# Substitutions in a nanobody against ribosomal protein bL21

The target is large ribosomal subunit protein bL21 from a Chloroflexota bacterium.

Target sequence: MGYAVFATGGKQYRVSPGDVIEVDRLDAEASGSMTFADVLLVSDEDGVHVGQPTVDGASVEASVLEHVRGRKIRIFTYRASKRRRRRMGHRQELTRVRIDSISAQPA

Starting nanobody, numbered sequentially along its chain: EVQLVESGGGLVQAGGSLRLSCAASGSISDALMVGWYRQAPGKQRVVVASILFDGLIAYSNSVKGRFTISRDNAKNTVYLQMNSLKPEDTAVYYCWLATMSLKQYWGQGTQVTVSS

Backbone model:
């Protein structure tokens, strides 16, 4: 059992099998399972495999649990009238995934 | 663009120590990963040690316990302290940096030779 670091959506995540993480909403069609191929580092029983910048043949398999909405970013206050009119907040959209496995293959 | 310049290589007897330095032309505090690779004659370039963006340090099994990677962000410099050197540590050592956008930069390498 080990861990991996992968990149998606301009962010990086360190994960182990069984972890549940929230990533920025994925642009690709999210389904019941997915694969993260931009793996930067894998630590396993054979040692540490550090990418240049990605580890060839490595991947992180995950299951999509749900798409969630994050915290509102800003509320715009409309001060031109006696009655306040709030602009609807812009929410960060996230995808919650469970890490199922980490694969590291020799290139 | 980031330029990396290694120094500190040389000839040393087995059991000895060397400290490698890698000066970067830009800030390393924002780097995704910084580290050291080495390439022995006739072999592939392999990882020695790395520091990830969150401070996690990884060592290859062959150097764990003998080598220590560190960095000084104020000086934009990465170090590799190499102790208890063995002839099999003989290689060209390369400084390496990856940015958050996954661009990578390599130094030109510094030779380390460990005599028996």
């Amino acid at each position: 059992m080990g861990y991996a670091v992968f990149a998606t959506g301009g962010k990086q995540y360190r994960v182990s099998p069984g972890d549940v993480i929230e990533v920025d909403r994925l642009d690709a069609e999210a389904s019941g399972s997915m694969t993260f191929a931009d793996v930067l580092l894998v630590s396993d029983e054979d040692g540490v495999h550090v990418g240049q910048p990605t580890v060839d043949g490595a991947s992180v398999e995950a299951s999509v649990l749900e798409h969630v909405r994050g915290r509102k970013i800003r509320i715009f206050t409309y001060r031109a009238s006696k009655r306040r009119r709030r602009r609807m907040g812009h929410r960060q959209e996230l995808t919650r995934v469970r890490i199922d496995s980490i694969s590291a293959q020799p290139a | 663009e980031v330029q990396l310049v290694e120094s500190g290589g040389g000839l040393v007897q087995a059991g000895g120590s060397l400290r490698l330095s890698c000066a970067a032309s830009g800030s390393i505090s924002d780097a995704l990963m910084v580290g050291w690779y080495r390439q022995a004659p006739g072999k592939q370039r392999v990882v020695v040690a790395s520091i990830l963006f969150d401070g996690l340090i990884a060592y290859s099994n062959s150097v764990k316990g003998r080598f220590t990677i560190s960095r000084d962000n104020a000086k934009n410099t990465v170090y590799l302290q190499m102790n208890s050197l063995k002839p099999e540590d003989t290689a060209v050592y390369y400084c390496w940096l990856a940015t958050m956008s996954l661009k990578q930069y390599w130094g030109q390498g510094t030779q380390v030779t460990v005599s028996s």

All structures and binding outcomes here are computed predictions, and none has been measured in an experiment.

## Step 1: L32I, F53L and L102E

Would the binder bind better or worse after L32I, F53L and L102E? Worse, by prediction, so the starting design remains the template, the best design so far.

In the template, binder L32 rests against target Q12 and L40, binder F53 against target Q12, and binder L102 against target P53. The variant cannot be placed reliably. A charged glutamate may suit the proline ring poorly, but any of the three substitutions could be responsible.

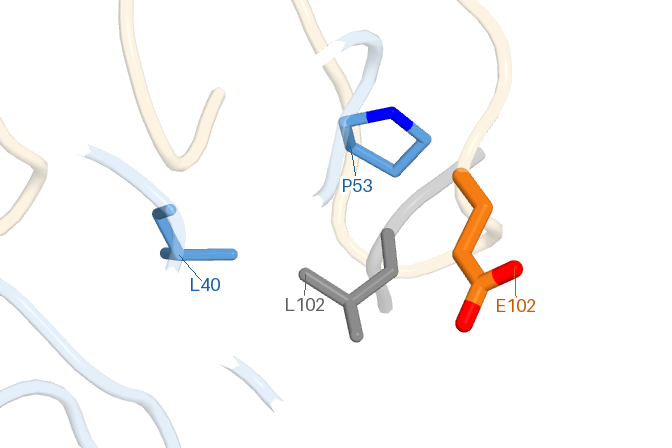
Binder L102E is shown with the old side chain in gray, the new one in orange, and target L40 and P53 in blue. Dashes in these pictures mark polar contacts in a single prediction; the text follows the consensus of the predictions, so the two can differ.

## Step 2: L52I, D54N and A58G

Should L52I, D54N and A58G be avoided? As a set, yes: predicted binding drops, and the template stays.

In CDR2, L52 touches target V5, D54 forms a salt bridge with target R14, and A58 meets target V48. No dependable complex emerges for the variant. Losing the charge opposite the arginine is a plausible cost, though it is not tested separately.

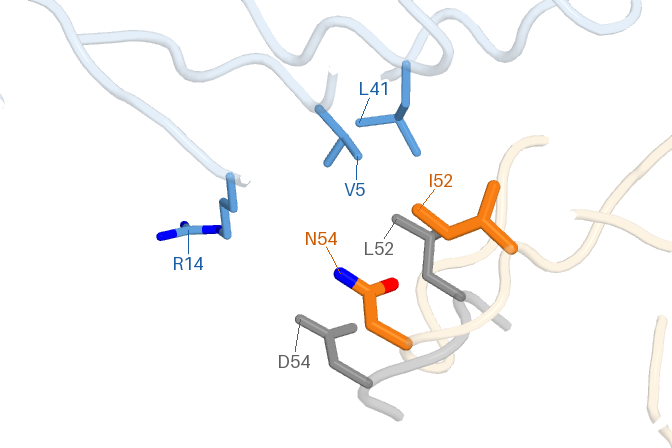
Binder L52I and D54N are shown with target V5, R14 and L41.

## Step 3: A58V and M100R

What is the impact of A58V and M100R on binding strength? It is predicted to be essentially unaffected, so the pair is not adopted here.

The larger valine keeps the contact with target V48 and also reaches L41. In CDR3, M100 only grazes target Q12, whereas arginine hydrogen bonds to it. Binder L52 meanwhile loses target V5, which may offset these gains.

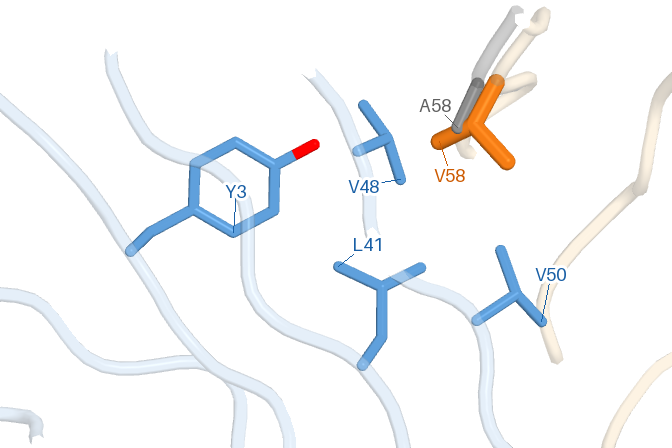
Binder A58V is shown with target Y3, L41, V48 and V50.

## Step 4: M33V, Y59V and W96L

If the binder carried M33V, Y59V and W96L, would its binding get stronger? No, it is expected to weaken instead, and the template is unchanged.

Binder M33 lies against target V50, Y59 brushes target V48, and W96 covers target V50 and Q52. All three replacements are smaller and might leave gaps over the target's valines, but the variant's placement is too uncertain to confirm this.

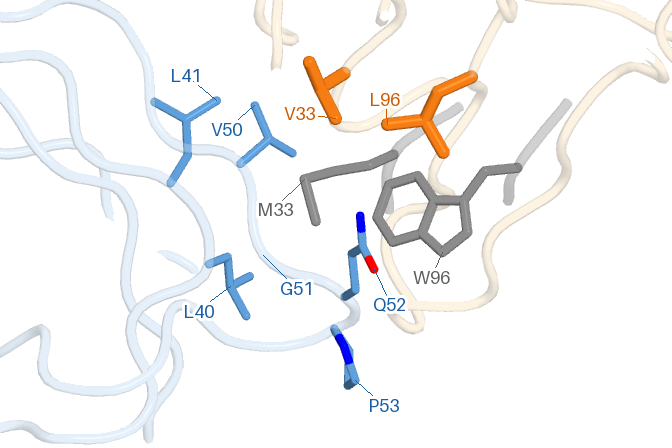
Binder M33V and W96L are shown with target L40, L41 and V50 through P53.

## Step 5: Q104S

Would the binder bind better or worse after Q104S? Neither; predicted binding is similar, and the template keeps its glutamine.

In CDR3, Q104 hydrogen bonds to the backbone of target Q52 and leans on target Q52 and P53. Serine preserves the bond and gives up the packing, which suggests that this packing contributes little.

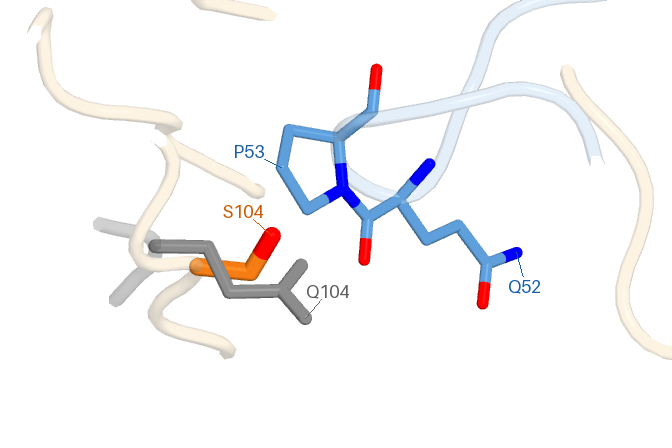
Binder Q104S is shown with target Q52 and P53.

## Step 6: L32K

Should L32K be avoided? Yes, computed binding drops, and lysine is rejected.

The CDR1 leucine sits against target Q12 and L40, while the lysine variant has no trustworthy pose. Neither target residue offers an opposite charge, so partly burying a lysine here is probably costly.

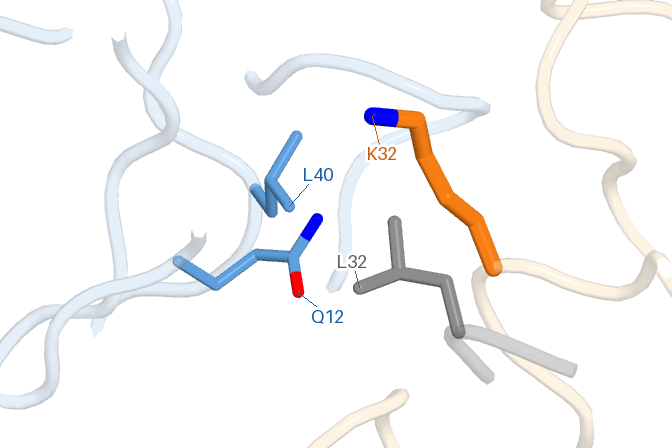
Binder L32K is shown with target Q12 and L40.

## Step 7: L32T, A58V and M100R

How do L32T, A58V and M100R affect binding strength? Predicted strength increases, and all three enter the template.

Binder T32 stays against target Q12 but leaves L40. Binder V58 adds target L41 to its V48 contact, and R100 only skims target Q12, as methionine does. Binder F53 also gains target Y13.

Since the other two substitutions are neutral together in step 3, L32T makes the difference, at least in their company. A small, uncharged polar residue may suit the neighboring glutamine and let binder F53 settle against the strand.

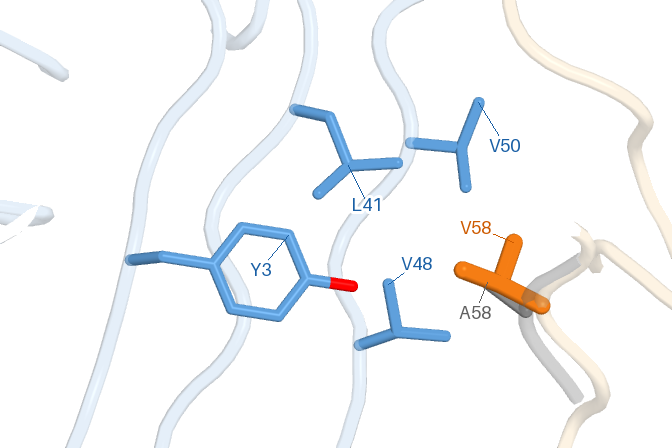
Binder A58V is shown with target Y3, L41, V48 and V50.

## Step 8: L102M

If the binder carried L102M, would its binding get stronger? No, it is predicted to weaken, so leucine stays.

In the current template, this CDR3 leucine touches target L40 and P53. Methionine touches both too, so the contacts do not explain the loss. Its more flexible chain may cost more to hold in place.

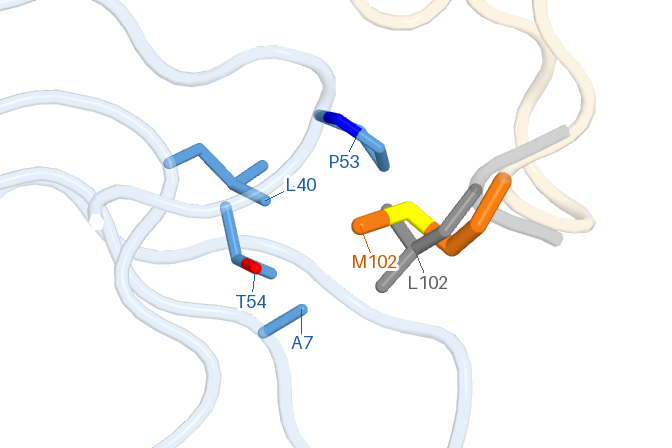
Binder L102M is shown with target A7, L40, P53 and T54.

## Step 9: L102P

Would the binder bind better or worse after L102P? Far worse, according to the prediction, and proline is discarded.

Leucine's contacts with target L40 and P53 give way to a complex that cannot be modelled with confidence. Proline has less reach, restricts the backbone and lacks an amide hydrogen, so it may disturb both the packing and the shape of CDR3.

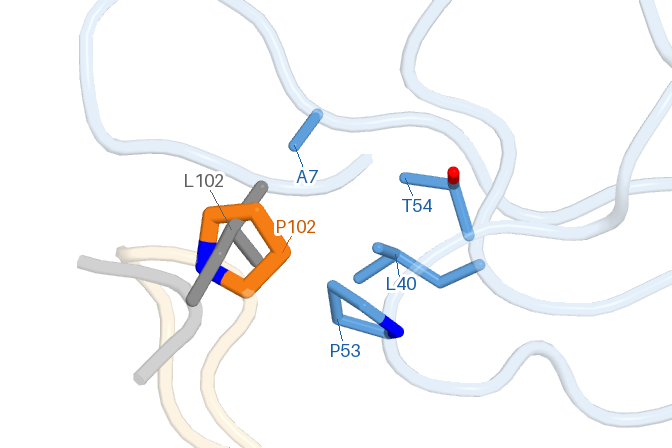
Binder L102P is shown with target A7, L40, P53 and T54.

## Step 10: F53I and R100N

Should F53I and R100N be avoided? Together, yes: modelled binding drops, and neither is kept.

Binder F53 spans target V5, Q12 and Y13, while R100 has only a glancing contact with target Q12. The variant finds no reliable position. Isoleucine may not cover these strands as a flat ring does, but its effect cannot be separated from that of R100N.

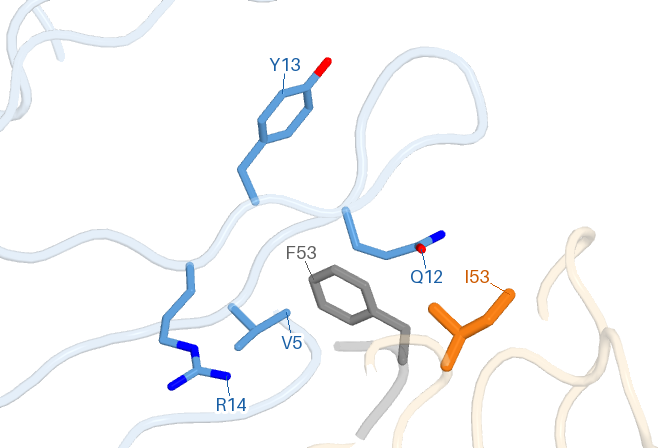
Binder F53I is shown with target V5, Q12, Y13 and R14.

## Step 11: A98M

What does A98M do to binding strength? Computed strength increases, and M98 joins the template.

Alanine at this CDR3 position scarcely reaches target P53. Methionine lies against the ring, plausibly filling spare room with a nonpolar chain.

The wider interface also shifts. Binder T32 and the backbone of binder R100 gain hydrogen bonds to target Q12. In exchange, binder Y37 loses a hydrogen bond to the backbone of target V50, V58 leaves target L41, and L102 leaves target P53. The benefit may therefore be partly indirect.

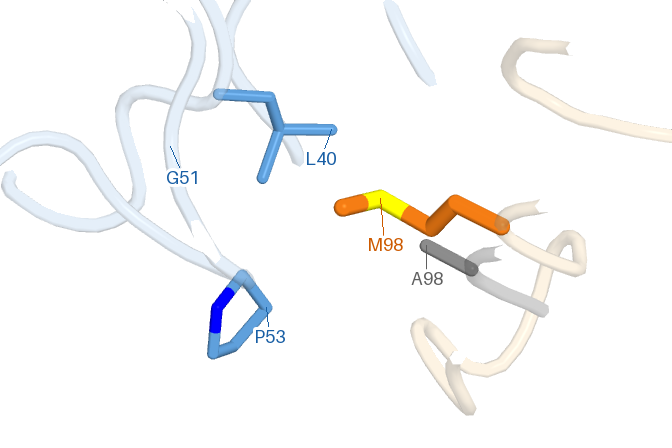
Binder A98M is shown with target L40, G51 and P53.

## Step 12: F53Y, L56V and L102W

If the binder carried F53Y, L56V and L102W, would its binding get stronger? No, it is expected to weaken greatly, and the template stands.

Binder F53 contacts target V5, Q12 and Y13, L56 contacts target Y3 and R14, and L102 contacts target L40. The variant has no credible pose. An added hydroxyl at 53, shorter reach at 56 or crowding at 102 could each contribute.

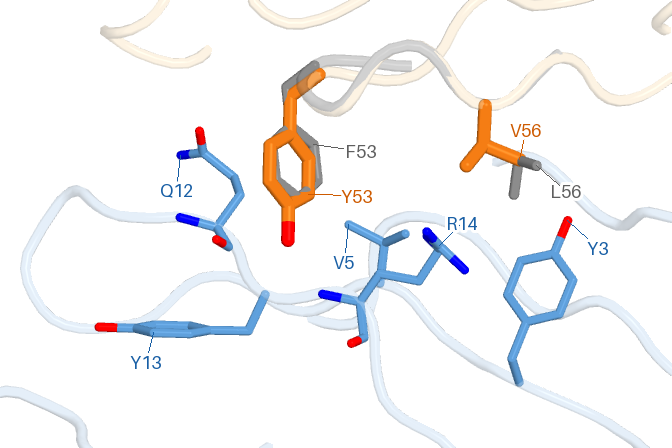
Binder F53Y and L56V, laid onto the template's pose, are shown with target Y3, V5, Q12, Y13 and R14.

## Step 13: R100Q

Would the binder bind better or worse after R100Q? Much worse, by prediction, so arginine is retained.

The backbone of binder R100 hydrogen bonds to target Q12, whereas glutamine merely brushes target G10 and Q12. Binder M33, M98 and Q104 gain contacts with target V5, L40 and P53, respectively, without compensating. Because the lost bond uses the backbone, arginine may act through loop shape in this template, though the contacts hardly explain so large a drop.

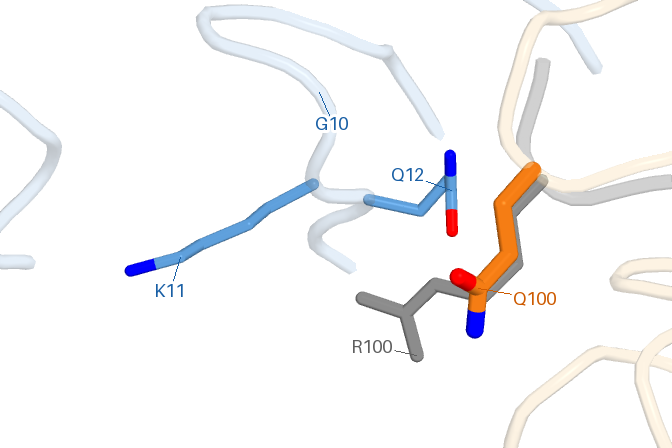
Binder R100Q is shown with target G10, K11 and Q12.

## Step 14: L56F

Should L56F be avoided? No, it boosts predicted binding and is carried forward.

At this CDR2 position, both leucine and phenylalanine lie against target Y3 and R14. An aromatic ring can interact favorably with a tyrosine ring and with arginine's flat, charged group, so it probably makes more of the same neighbors. Elsewhere, binder L102 regains target P53, and binder W106 loses target Q52.

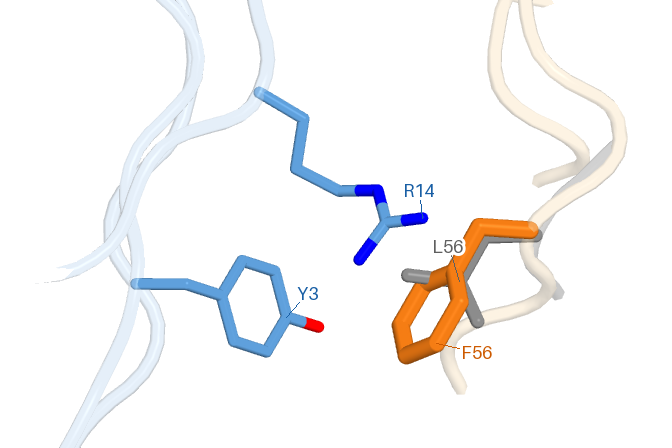
Binder L56F is shown with target Y3 and R14.

## Step 15: M33H, W96L and L102S

What is the impact of M33H, W96L and L102S on binding strength? Predicted strength decreases sharply, and none is kept.

Binder M33 now rests on target L40 and L41, W96 on target V50, and L102 on target L40 and P53. Smaller or more polar residues probably cover this hydrophobic patch poorly. The variant's pose is uncertain, however, and no single substitution can be blamed.

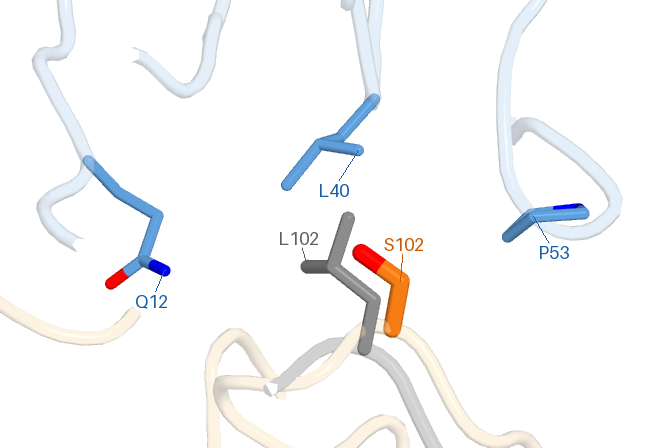
Binder L102S is shown with target Q12, L40 and P53.

## Step 16: I57L and Q104S

If the binder carried I57L and Q104S, would its binding get stronger? Yes, it is predicted to, and both enter the template.

Binder Q104 here simply rests against target Q52, while serine hydrogen bonds to it. Position 57 in CDR2 makes no consistent target contact with either side chain. The new bond is a tempting explanation, but Q104S alone is neutral on the template of step 5, and I57L may act indirectly. The credit belongs to the pair.

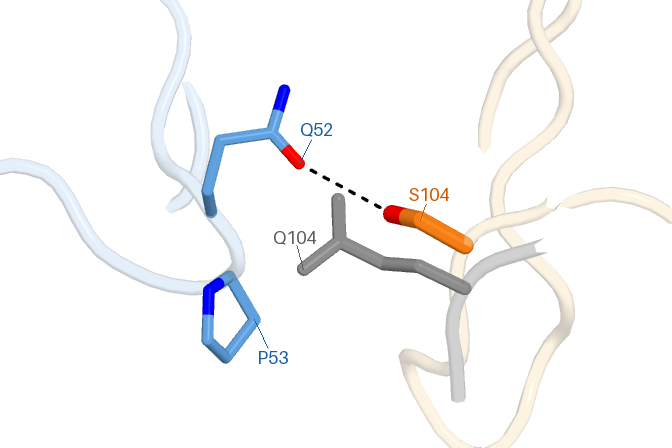
Binder Q104S is shown with target Q52 and P53.

## Step 17: T99D

Would the binder bind better or worse after T99D? Neither; it is expected to be similar, and threonine stays.

Neither residue at this CDR3 position keeps in contact with the target, which may be why a charge is tolerated. The backbone hydrogen bond from binder R100 to target Q12 disappears without a clear penalty, so that bond alone is unlikely to explain step 13.

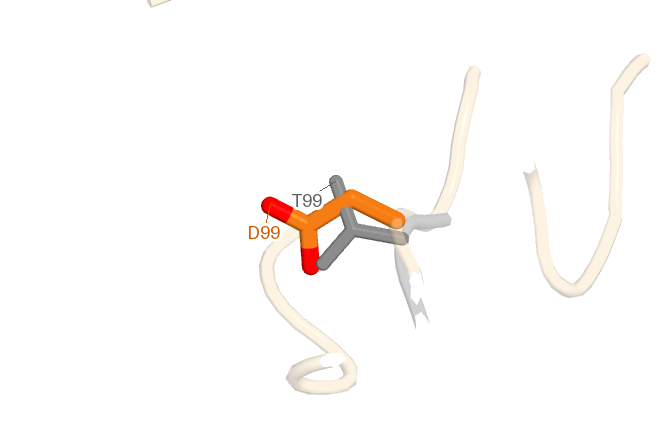
Binder T99D is shown with no target residue close enough to draw.

## Step 18: L102I

Should L102I be avoided? Yes, modelled binding drops, and the template keeps leucine.

Leucine here touches target L40, and isoleucine touches both L40 and P53. Binder R100 loses its backbone bond to target Q12, but step 17 tolerates that, so the contacts give no clear explanation. Alongside the methionine and proline results, this suggests that leucine's particular shape suits the loop.

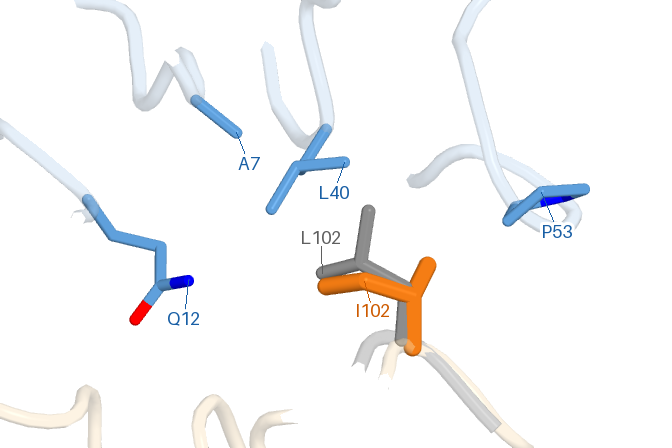
Binder L102I is shown with target A7, Q12, L40 and P53.

## Step 19: M98L, T99D and S104F

How do M98L, T99D and S104F affect binding strength? Computed strength decreases, leaving the template as it is.

Binder L98 keeps methionine's contact with target P53 and adds L40, position 99 still has no steady partner, and V58 gains target Y3. Binder F104 lies against target Q52 without serine's hydrogen bond, and R100 loses its backbone and side-chain bonds to target Q12. Trading polar bonds for packing may be the cost. T99D is neutral alone, so suspicion falls on the other two substitutions or the combination.

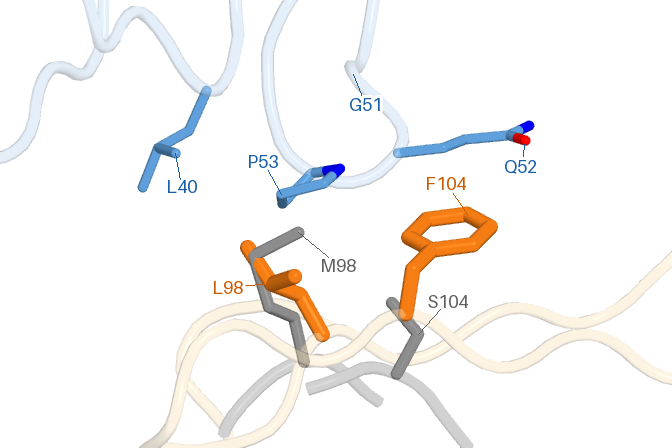
Binder M98L and S104F are shown with target L40, G51, Q52 and P53.

## The design with L32T, L56F, I57L, A58V, A98M, M100R and Q104S

The template from step 16 is the best overall. It is predicted to bind far better than the starting design, and its interface is modelled with confidence.

Final sequence: EVQLVESGGGLVQAGGSLRLSCAASGSISDATMVGWYRQAPGKQRVVVASILFDGFLVYSNSVKGRFTISRDNAKNTVYLQMNSLKPEDTAVYYCWLMTRSLKSYWGQGTQVTVSS

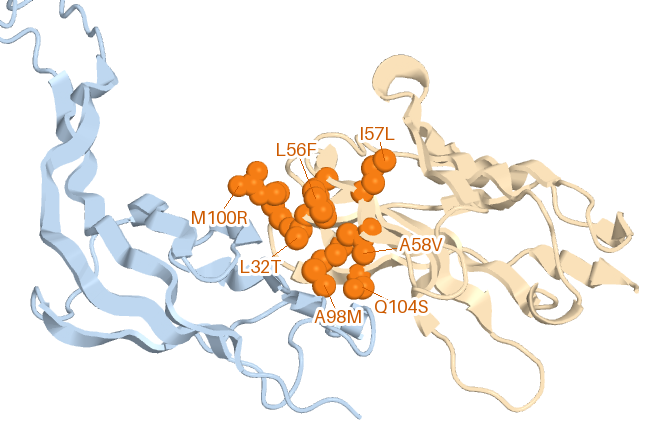
The whole final complex is shown with the target in pale blue, the binder in pale orange, and side chains that differ from the start as orange spheres.

The predictions favor aromatic rings in CDR2 against the target's N-terminal strands: F53 over target V5, Q12, Y13 and R14, and F56 against target Y3 and R14. Between them, the binder's acidic D54 pairs with target R14.

They also favor nonpolar cover for the target's hydrophobic patch. Binder M33 meets target L40 and L41, framework V47 meets target V48 and V50, V58 meets target V48, and W96 meets target V50. Binder position 98 benefits from methionine's reach toward target P53, and position 102, beside target L40, does best with leucine among the residues tried.

The target's glutamines take hydrogen-bonding partners: binder T32 and R100 for target Q12, and binder Y37 and S104 for target Q52.

On the binder, the predictions disfavor lysine at 32, methionine or isoleucine at 102, and especially proline at 102 or glutamine at 100. With less certainty, since the evidence comes from combined substitutions, they also favor leaving M33, F53, D54 and W96 in place.